# Editing a nanobody against a polymerase beta domain protein

The target was the polymerase beta domain region protein from the Patescibacteria group.

Target sequence: MVNDRQQILNLITSNKQAFSKFGASKIGLFGSFVRGEQTAESDVDLLVEFKPGLKNYRNLLGTAELAEGLVGRKVEIVTTESISPFIAPYIEKEVEYVQIA

Starting nanobody, numbered sequentially along its chain: QVQLQESGGGLVQAGGSLRLSCAASGRTSGIFAVGWFRKAPGKEREFVAAIFLKSGSTYYADSVKGRFAFSRDNAKNTVYLQMNSLKPEDTAVYYCVAFVRVVPADGYIEEYEYWGQGTQVTVSS

In silico complex, binder last:
């Protein structure tokens, strides 16, 4: 079970090929973990960009299950297309991306 | 469909406090975030605050940071916004917004926003 942002970023970086097989092109960490505000109960917030045409149930579920298995916590996937333009600037100020493909 | 019931607005003197409530009903399982927005006369609608429900991550507009805070009652599907140290410039209609993701088993993911009807907050000087 991960305890901080660097552990999460390292696990994602070390597993890029597996994430790419689910169609992810970029994965960003945001929220409590990136701000150092996480608790023992915190889920992990990930912002995922999928390649065109690959934002679907199988790929979302596969990405979430892979990430949960690596980090040992529940993971909430938010897609880059689902972020409200009113909220997106606040997330973009803090998000830390790993380029997948 | 998701329906939102806002409450807790009213008239308060500067320096005072109010607690806004947003209760969700209907098909609530797809809600991943709740936000508050406000609209003052002659101004564009502006972001106030948001909470991501699973992680508990919160975001606040700079104008309210340190004065406004989320809390929630999981048993009631209700999110609260505690508003402290209120100022006349906080006067507005406040809207609760639910951000919903629908994940059909054999289709593409769809995202929706559902807006409440708003609650008036008036801060007198």
């Amino acid at each position: 079970m991960v305890n901080d942002r660097q552990q999460i970023l390292n696990l994602i970086t070390s597993n890029k090929q597996a994430f790419s097989k689910f169609g992810a092109s970029k994965i960003g960490l945001f929220g409590s973990f990136v701000r150092g505000e996480q608790t023992a109960e915190s889920d992990v917030d990930l912002l995922v960009e999928f390649k065109p045409g690959l934002k679907n149930y199988r790929n979302l579920l596969g990405t979430a299950e892979l990430a949960e298995g690596l980090v040992g916590r529940k993971v909430e996937i938010v897609t880059t297309e689902s972020i409200s333009p009113f909220i997106a600037p606040y997330i973009e100020k803090e998000v830390e991306y790993v380029q997948i493909a | 469909q998701v329906q939102l019931q806002e409450s807790g607005g009213g008239l308060v003197q500067a320096g005072g406090s109010l607690r806004l409530s947003c209760a969700a009903s209907g098909r609530t399982s797809g809600i991943f975030a709740v936000g508050w927005f406000r609209k003052a006369p002659g101004k564009e609608r502006e972001f106030v605050a948001a909470i991501f429900l699973k992680s508990g991550s919160t975001y606040y507009a700079d104008s309210v940071k340190g004065r406004f805070a989320f809390s929630r009652d999981n048993a009631k599907n209700t999110v609260y916004l505690q508003m402290n140290s209120l100022k006349p410039e906080d006067t507005a209609v406040y809207y609760c917004v639910a951000f919903v993701r629908v994940v059909p088993a054999d289709g593409y993911i769809e995202e929706y926003e559902y807006w409440g009807q708003g609650t008036q907050v008036t801060v007198s000087s």

Every structure and binding outcome here was computed, not measured.

## F32L, S55R and F99Y

Carrying F32L, S55R and F99Y, the binder was predicted to be greatly impaired relative to the starting design, our first baseline. Originally, binder F32 lay against target V78, S55 hydrogen-bonded to target D45, and F99 covered target S84 and I87. The mutant could not be placed reliably, so contacts could not explain the loss.

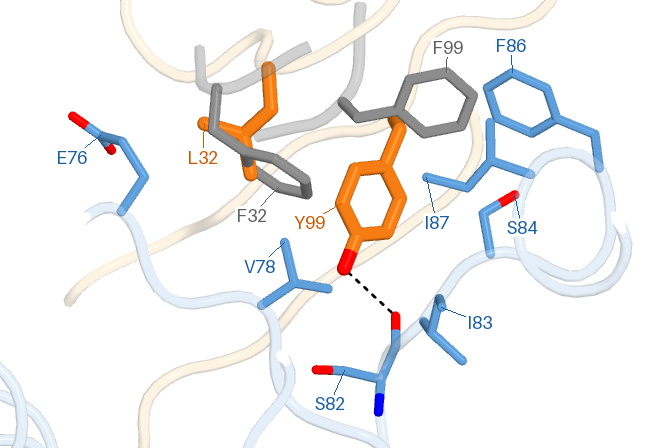
F99Y and F32L are shown near target V78, S84 and I87, with old side chains gray, new ones orange and target residues blue. Here and below, any dashes link polar atoms that lie close in one sampled model; the text follows the consensus of the predictions, so the two can differ.

## S57T and E111D

Bearing S57T and E111D, the binder was predicted to bind more strongly, and it became the baseline. In CDR2, T57 kept serine's hydrogen bond to target D45 but lost the one to target S32. In CDR3, the shorter D111 preserved the salt bridge with target K55, while its hydrogen bond moved from target T79 to S82. Either edit may have refined the fit.

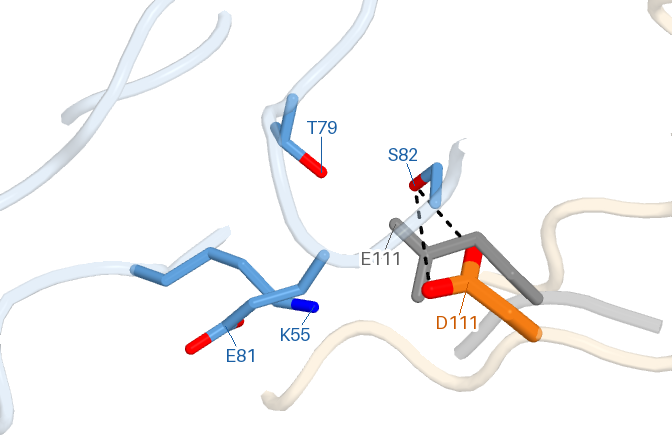
E111D is shown with target K55, T79 and S82.

## A50S, R101H and D111L

Next came A50S, R101H and D111L, which sharply diminished predicted binding. The binder shifted: its position 50 left target I87, H101 reached target E65, and L111 met target F22 and R58. Leucine cannot form a salt bridge, so losing the link to target K55 may have helped unseat it.

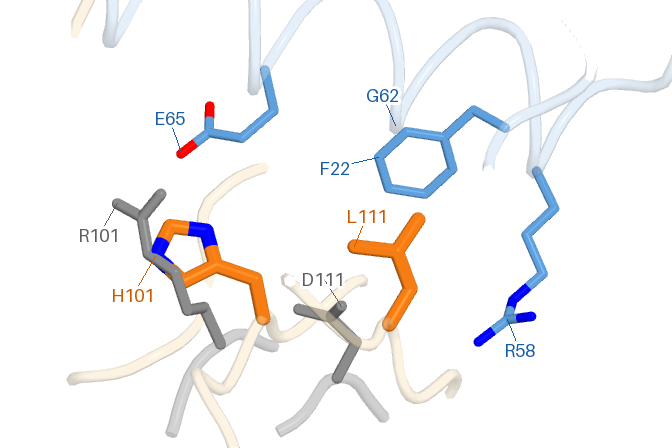
D111L and R101H are shown near target F22, R58 and E65, with the old binder laid onto the new pose.

## F99Y and I109L

F99Y and I109L left the binder neither tighter nor looser in prediction, so the baseline stayed. Binder Y99 still covered target S84 and I87, and L109, like isoleucine, nestled against target K55, N56, Y57 and L60. Both CDR3 positions seemed to tolerate a close relative.

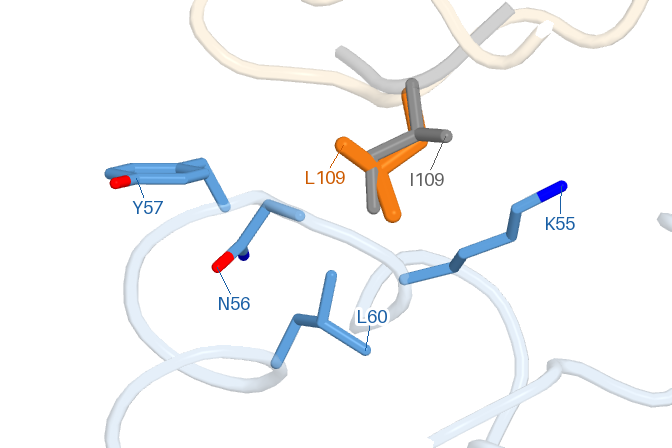
I109L is shown with target K55, N56, Y57 and L60.

## R101Y, P104L and I109L

Carrying R101Y, P104L and I109L, the binder improved in predicted binding, and all three edits were kept. Binder R101 had hydrogen-bonded to the backbone of target I77; tyrosine instead bonded to target S82 and the T79 backbone, resting against both. Binder L109 added a backbone hydrogen bond with target K55, while position 104 still made no lasting contact. Tyrosine's ring and hydroxyl plausibly suited this polar patch, though that edit was never tested alone.

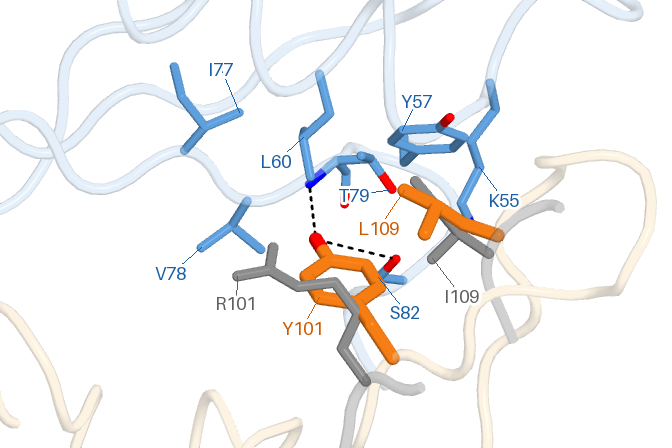
I109L and R101Y are shown with target K55, L60, T79 and S82.

## T57Y, Y108L and D111P

Bearing T57Y, Y108L and D111P, the binder was predicted to bind far less strongly. Its new tyrosine reached target R35, which lost its bond to the binder's T58 backbone. Binder L108 gave up a hydrogen bond to target G53, and P111 forfeited the salt bridge with target K55 and the hydrogen bond to S82. Any of these losses could have mattered.

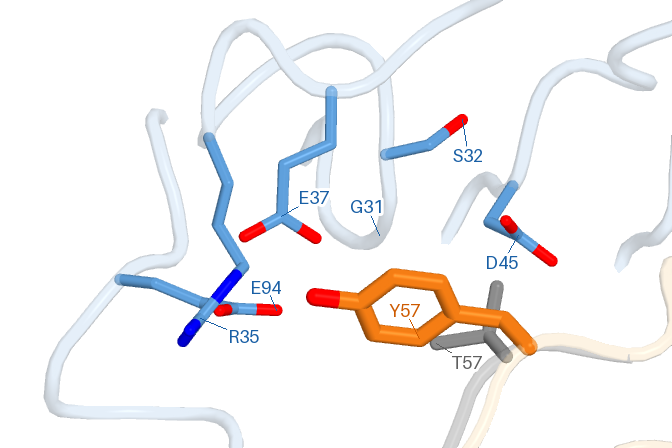
T57Y is shown with target G31, S32, R35 and D45.

## T57H and Y108Q

Here T57H and Y108Q were examined, and modelled binding was diminished. Binder H57 hydrogen-bonded to target R35 instead of D45. Binder Q108 only grazed the target loop around G53, and neighbouring L109 lost its backbone bond to target K55, so both binder loops may have contributed.

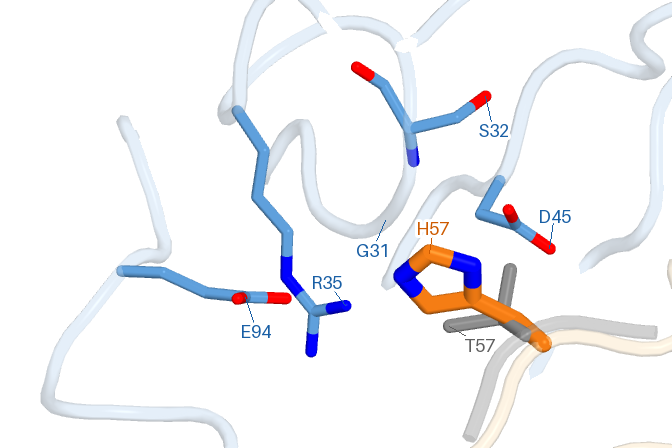
T57H is shown with target G31, R35 and D45.

## T57E, F99V and D111Y

T57E, F99V and D111Y made for a much looser binder in prediction. Binder E57 gained a salt bridge with target R35 but put negative charge beside target D45. The small V99 no longer reached target S84 and I87, and binder Y111 lost the ion pair with target K55. These costs apparently outweighed the new bridge.

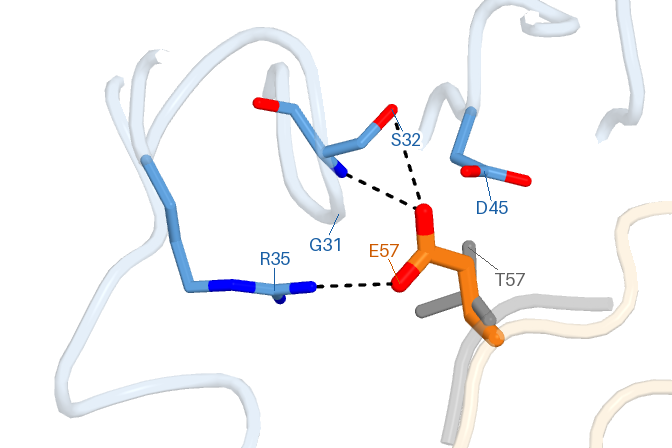
T57E is shown with target S32, R35 and D45.

## T58P and Y112P

Carrying T58P and Y112P, the binder was severely impaired in computed binding. Binder position 58 kept its backbone bond to target R35, and position 112 had no stable contact before or after. The contacts explained little, although proline's restricted backbone may have strained the loops.

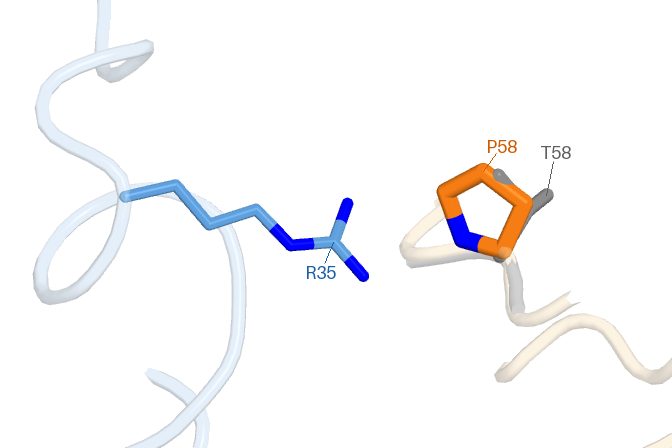
T58P is shown with target R35.

## F32H, S55H and Y59K

Bearing F32H, S55H and Y59K, the binder was expected to bind far more weakly, and no dependable placement emerged. In the baseline, binder Y59 lay among target F30, Y90 and I91 and hydrogen-bonded to E94. Lysine probably suited that largely hydrophobic patch poorly, but the histidines also replaced partners of target V78 and D45.

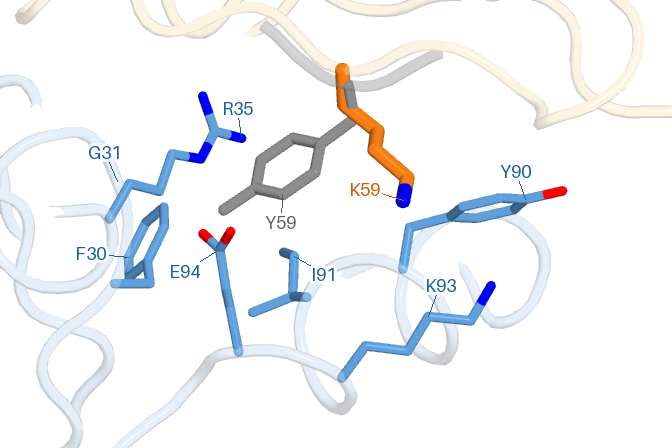
Y59K is shown near target F30, Y90, I91 and E94, with the mutant laid onto the baseline's pose.

## K54S and T57M

Then came K54S and T57M, and predicted binding fell steeply. Binder K54 had formed a salt bridge with target E68 and bonded to the V75 backbone; the short, neutral serine bonded to target D43 instead. Binder M57 spread over target G31, S32 and R35 but had no hydroxyl to offer D45. Each edit removed a likely polar anchor.

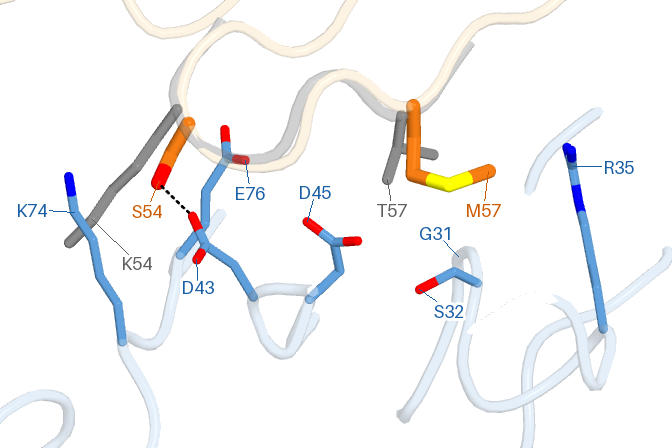
K54S and T57M are shown with target R35, D43, D45 and E76.

## S55D and Y108M

S55D and Y108M were predicted to make the binder looser than the baseline. Binder S55 had hydrogen-bonded to target D45 and E76, whereas aspartate brought a like charge to these acids, and binder K54 lost its bridge to target E68. Binder M108 touched target G53 without tyrosine's hydrogen bond. Charge repulsion was a plausible cause, though not an isolated one.

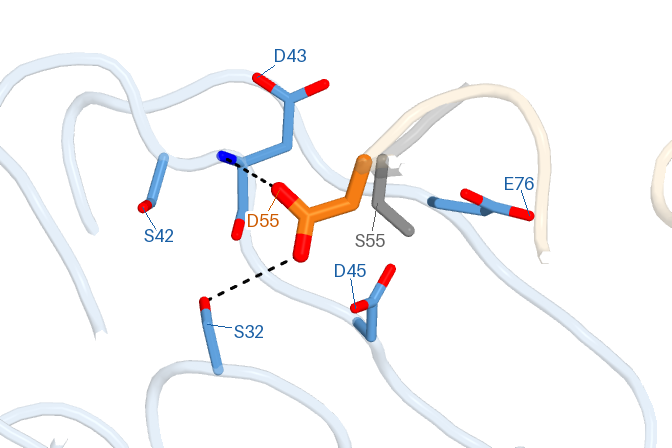
S55D is shown with target D43, D45 and E76.

## Y59F and F99I

Carrying Y59F and F99I, the binder fell far below the baseline in modelled binding. Binder F59 kept the ring's contacts but, lacking a hydroxyl, lost the hydrogen bond to target E94. Binder I99 merely brushed target S84 and I87. The missing hydroxyl, the missing ring at 99, or both could have been responsible.

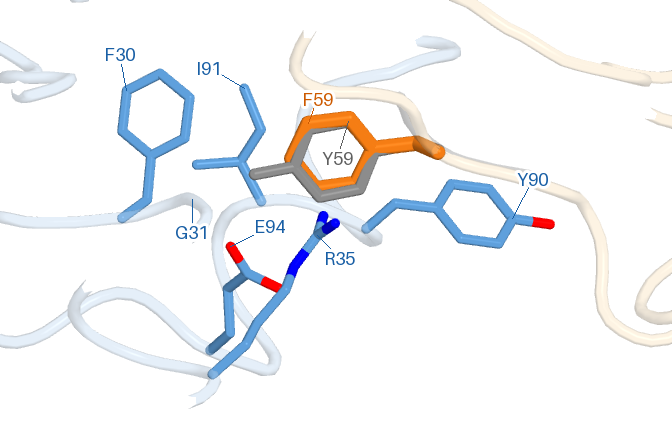
Y59F is shown with target F30, Y90, I91 and E94.

## F52N and V103F

Bearing F52N and V103F, the binder was predicted to bind much less strongly, and its position became uncertain. Binder F52 had sat among target F30, V78, I83 and I91, a hydrophobic cluster that a small amide would probably fill poorly. Enlarging binder V103 might also have crowded target Y57.

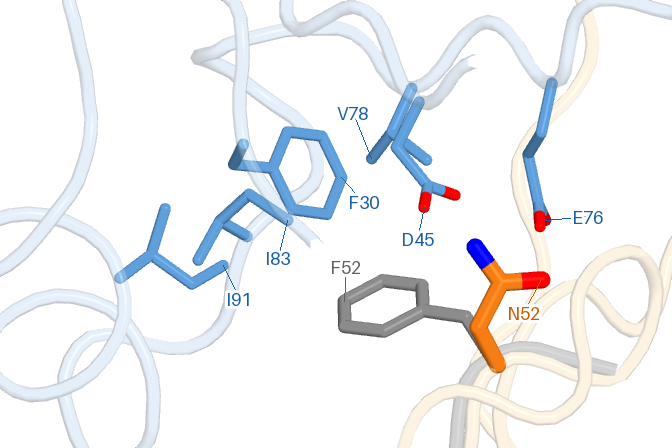
F52N is shown near target F30, V78, I83 and I91, with the mutant laid onto the baseline's pose.

## A33L and Y108M

Here A33L and Y108M were examined. Predicted binding was enhanced, and both edits were kept. In CDR1, L33 just reached target I87, where alanine had made no stable contact, and binder F52 gained contact with target E76. Binder M108 only skimmed target G53, K55 and N56. These light contacts did not clearly explain the gain, but Y108M's presence here pointed to S55D as the likelier liability in their earlier pairing.

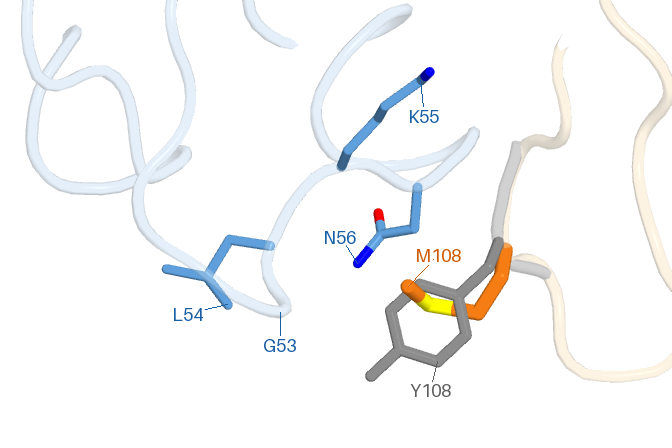
Y108M is shown with target G53, K55 and N56.

## S55L and Y59Q

S55L and Y59Q gave a far looser binder in prediction. Binder L55 touched target D43, V75 and E76 but lost the hydrogen bond to D45. Binder Q59 still bonded to target E94, yet surrendered the ring's contacts with target F30, Y90 and I91. Keeping that bond was evidently not enough in this mutant.

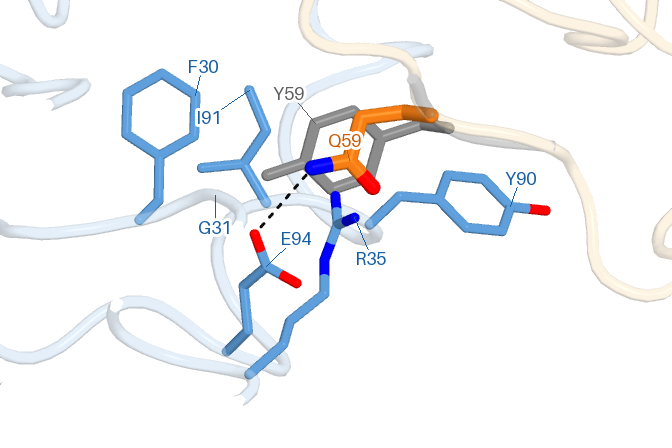
Y59Q is shown with target F30, Y90, I91 and E94.

## A33L, S57T, R101Y, P104L, Y108M, I109L and E111D together

The best design carried these seven edits and was predicted to bind far better than the start, with a confidently modelled interface.

Final sequence: QVQLQESGGGLVQAGGSLRLSCAASGRTSGIFLVGWFRKAPGKEREFVAAIFLKSGTTYYADSVKGRFAFSRDNAKNTVYLQMNSLKPEDTAVYYCVAFVYVVLADGMLEDYEYWGQGTQVTVSS

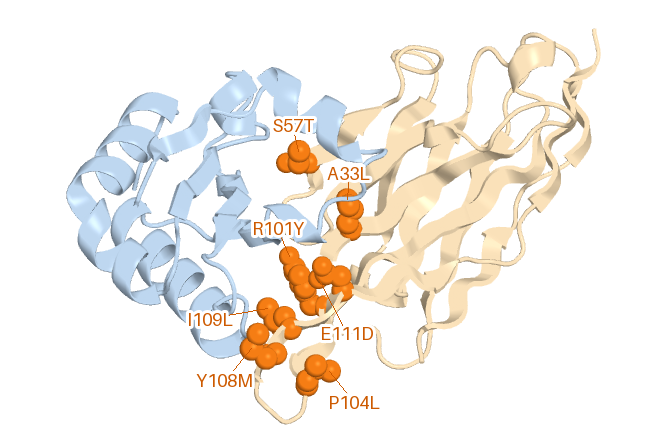
The final complex is shown with the target pale blue, the binder pale orange and the edited side chains as orange spheres.

So what did this target want? Edits always came in groups, so each position's preference remained an inference. The predictions favored aromatic binder residues on the hydrophobic surface: F32 and F52 against target V78, F47 and a ring at 99 against target I87, and Y59 against target Y90 and I91, with its hydroxyl reaching E94.

At the polar sites, they favored binder K54 opposite target E68, and small hydroxyl side chains at binder 55 and 57 for target D45. In CDR3, they favored Y101 by target T79 and S82, a branched aliphatic residue at 109 by target L60, and an acid at 111 for target K55.

They disfavored mutants that put bulk or negative charge beside target D45, stripped the rings from binder 32, 52, 59 or 99, broke the salt bridges to target K55 or E68, or introduced prolines into the binding loops.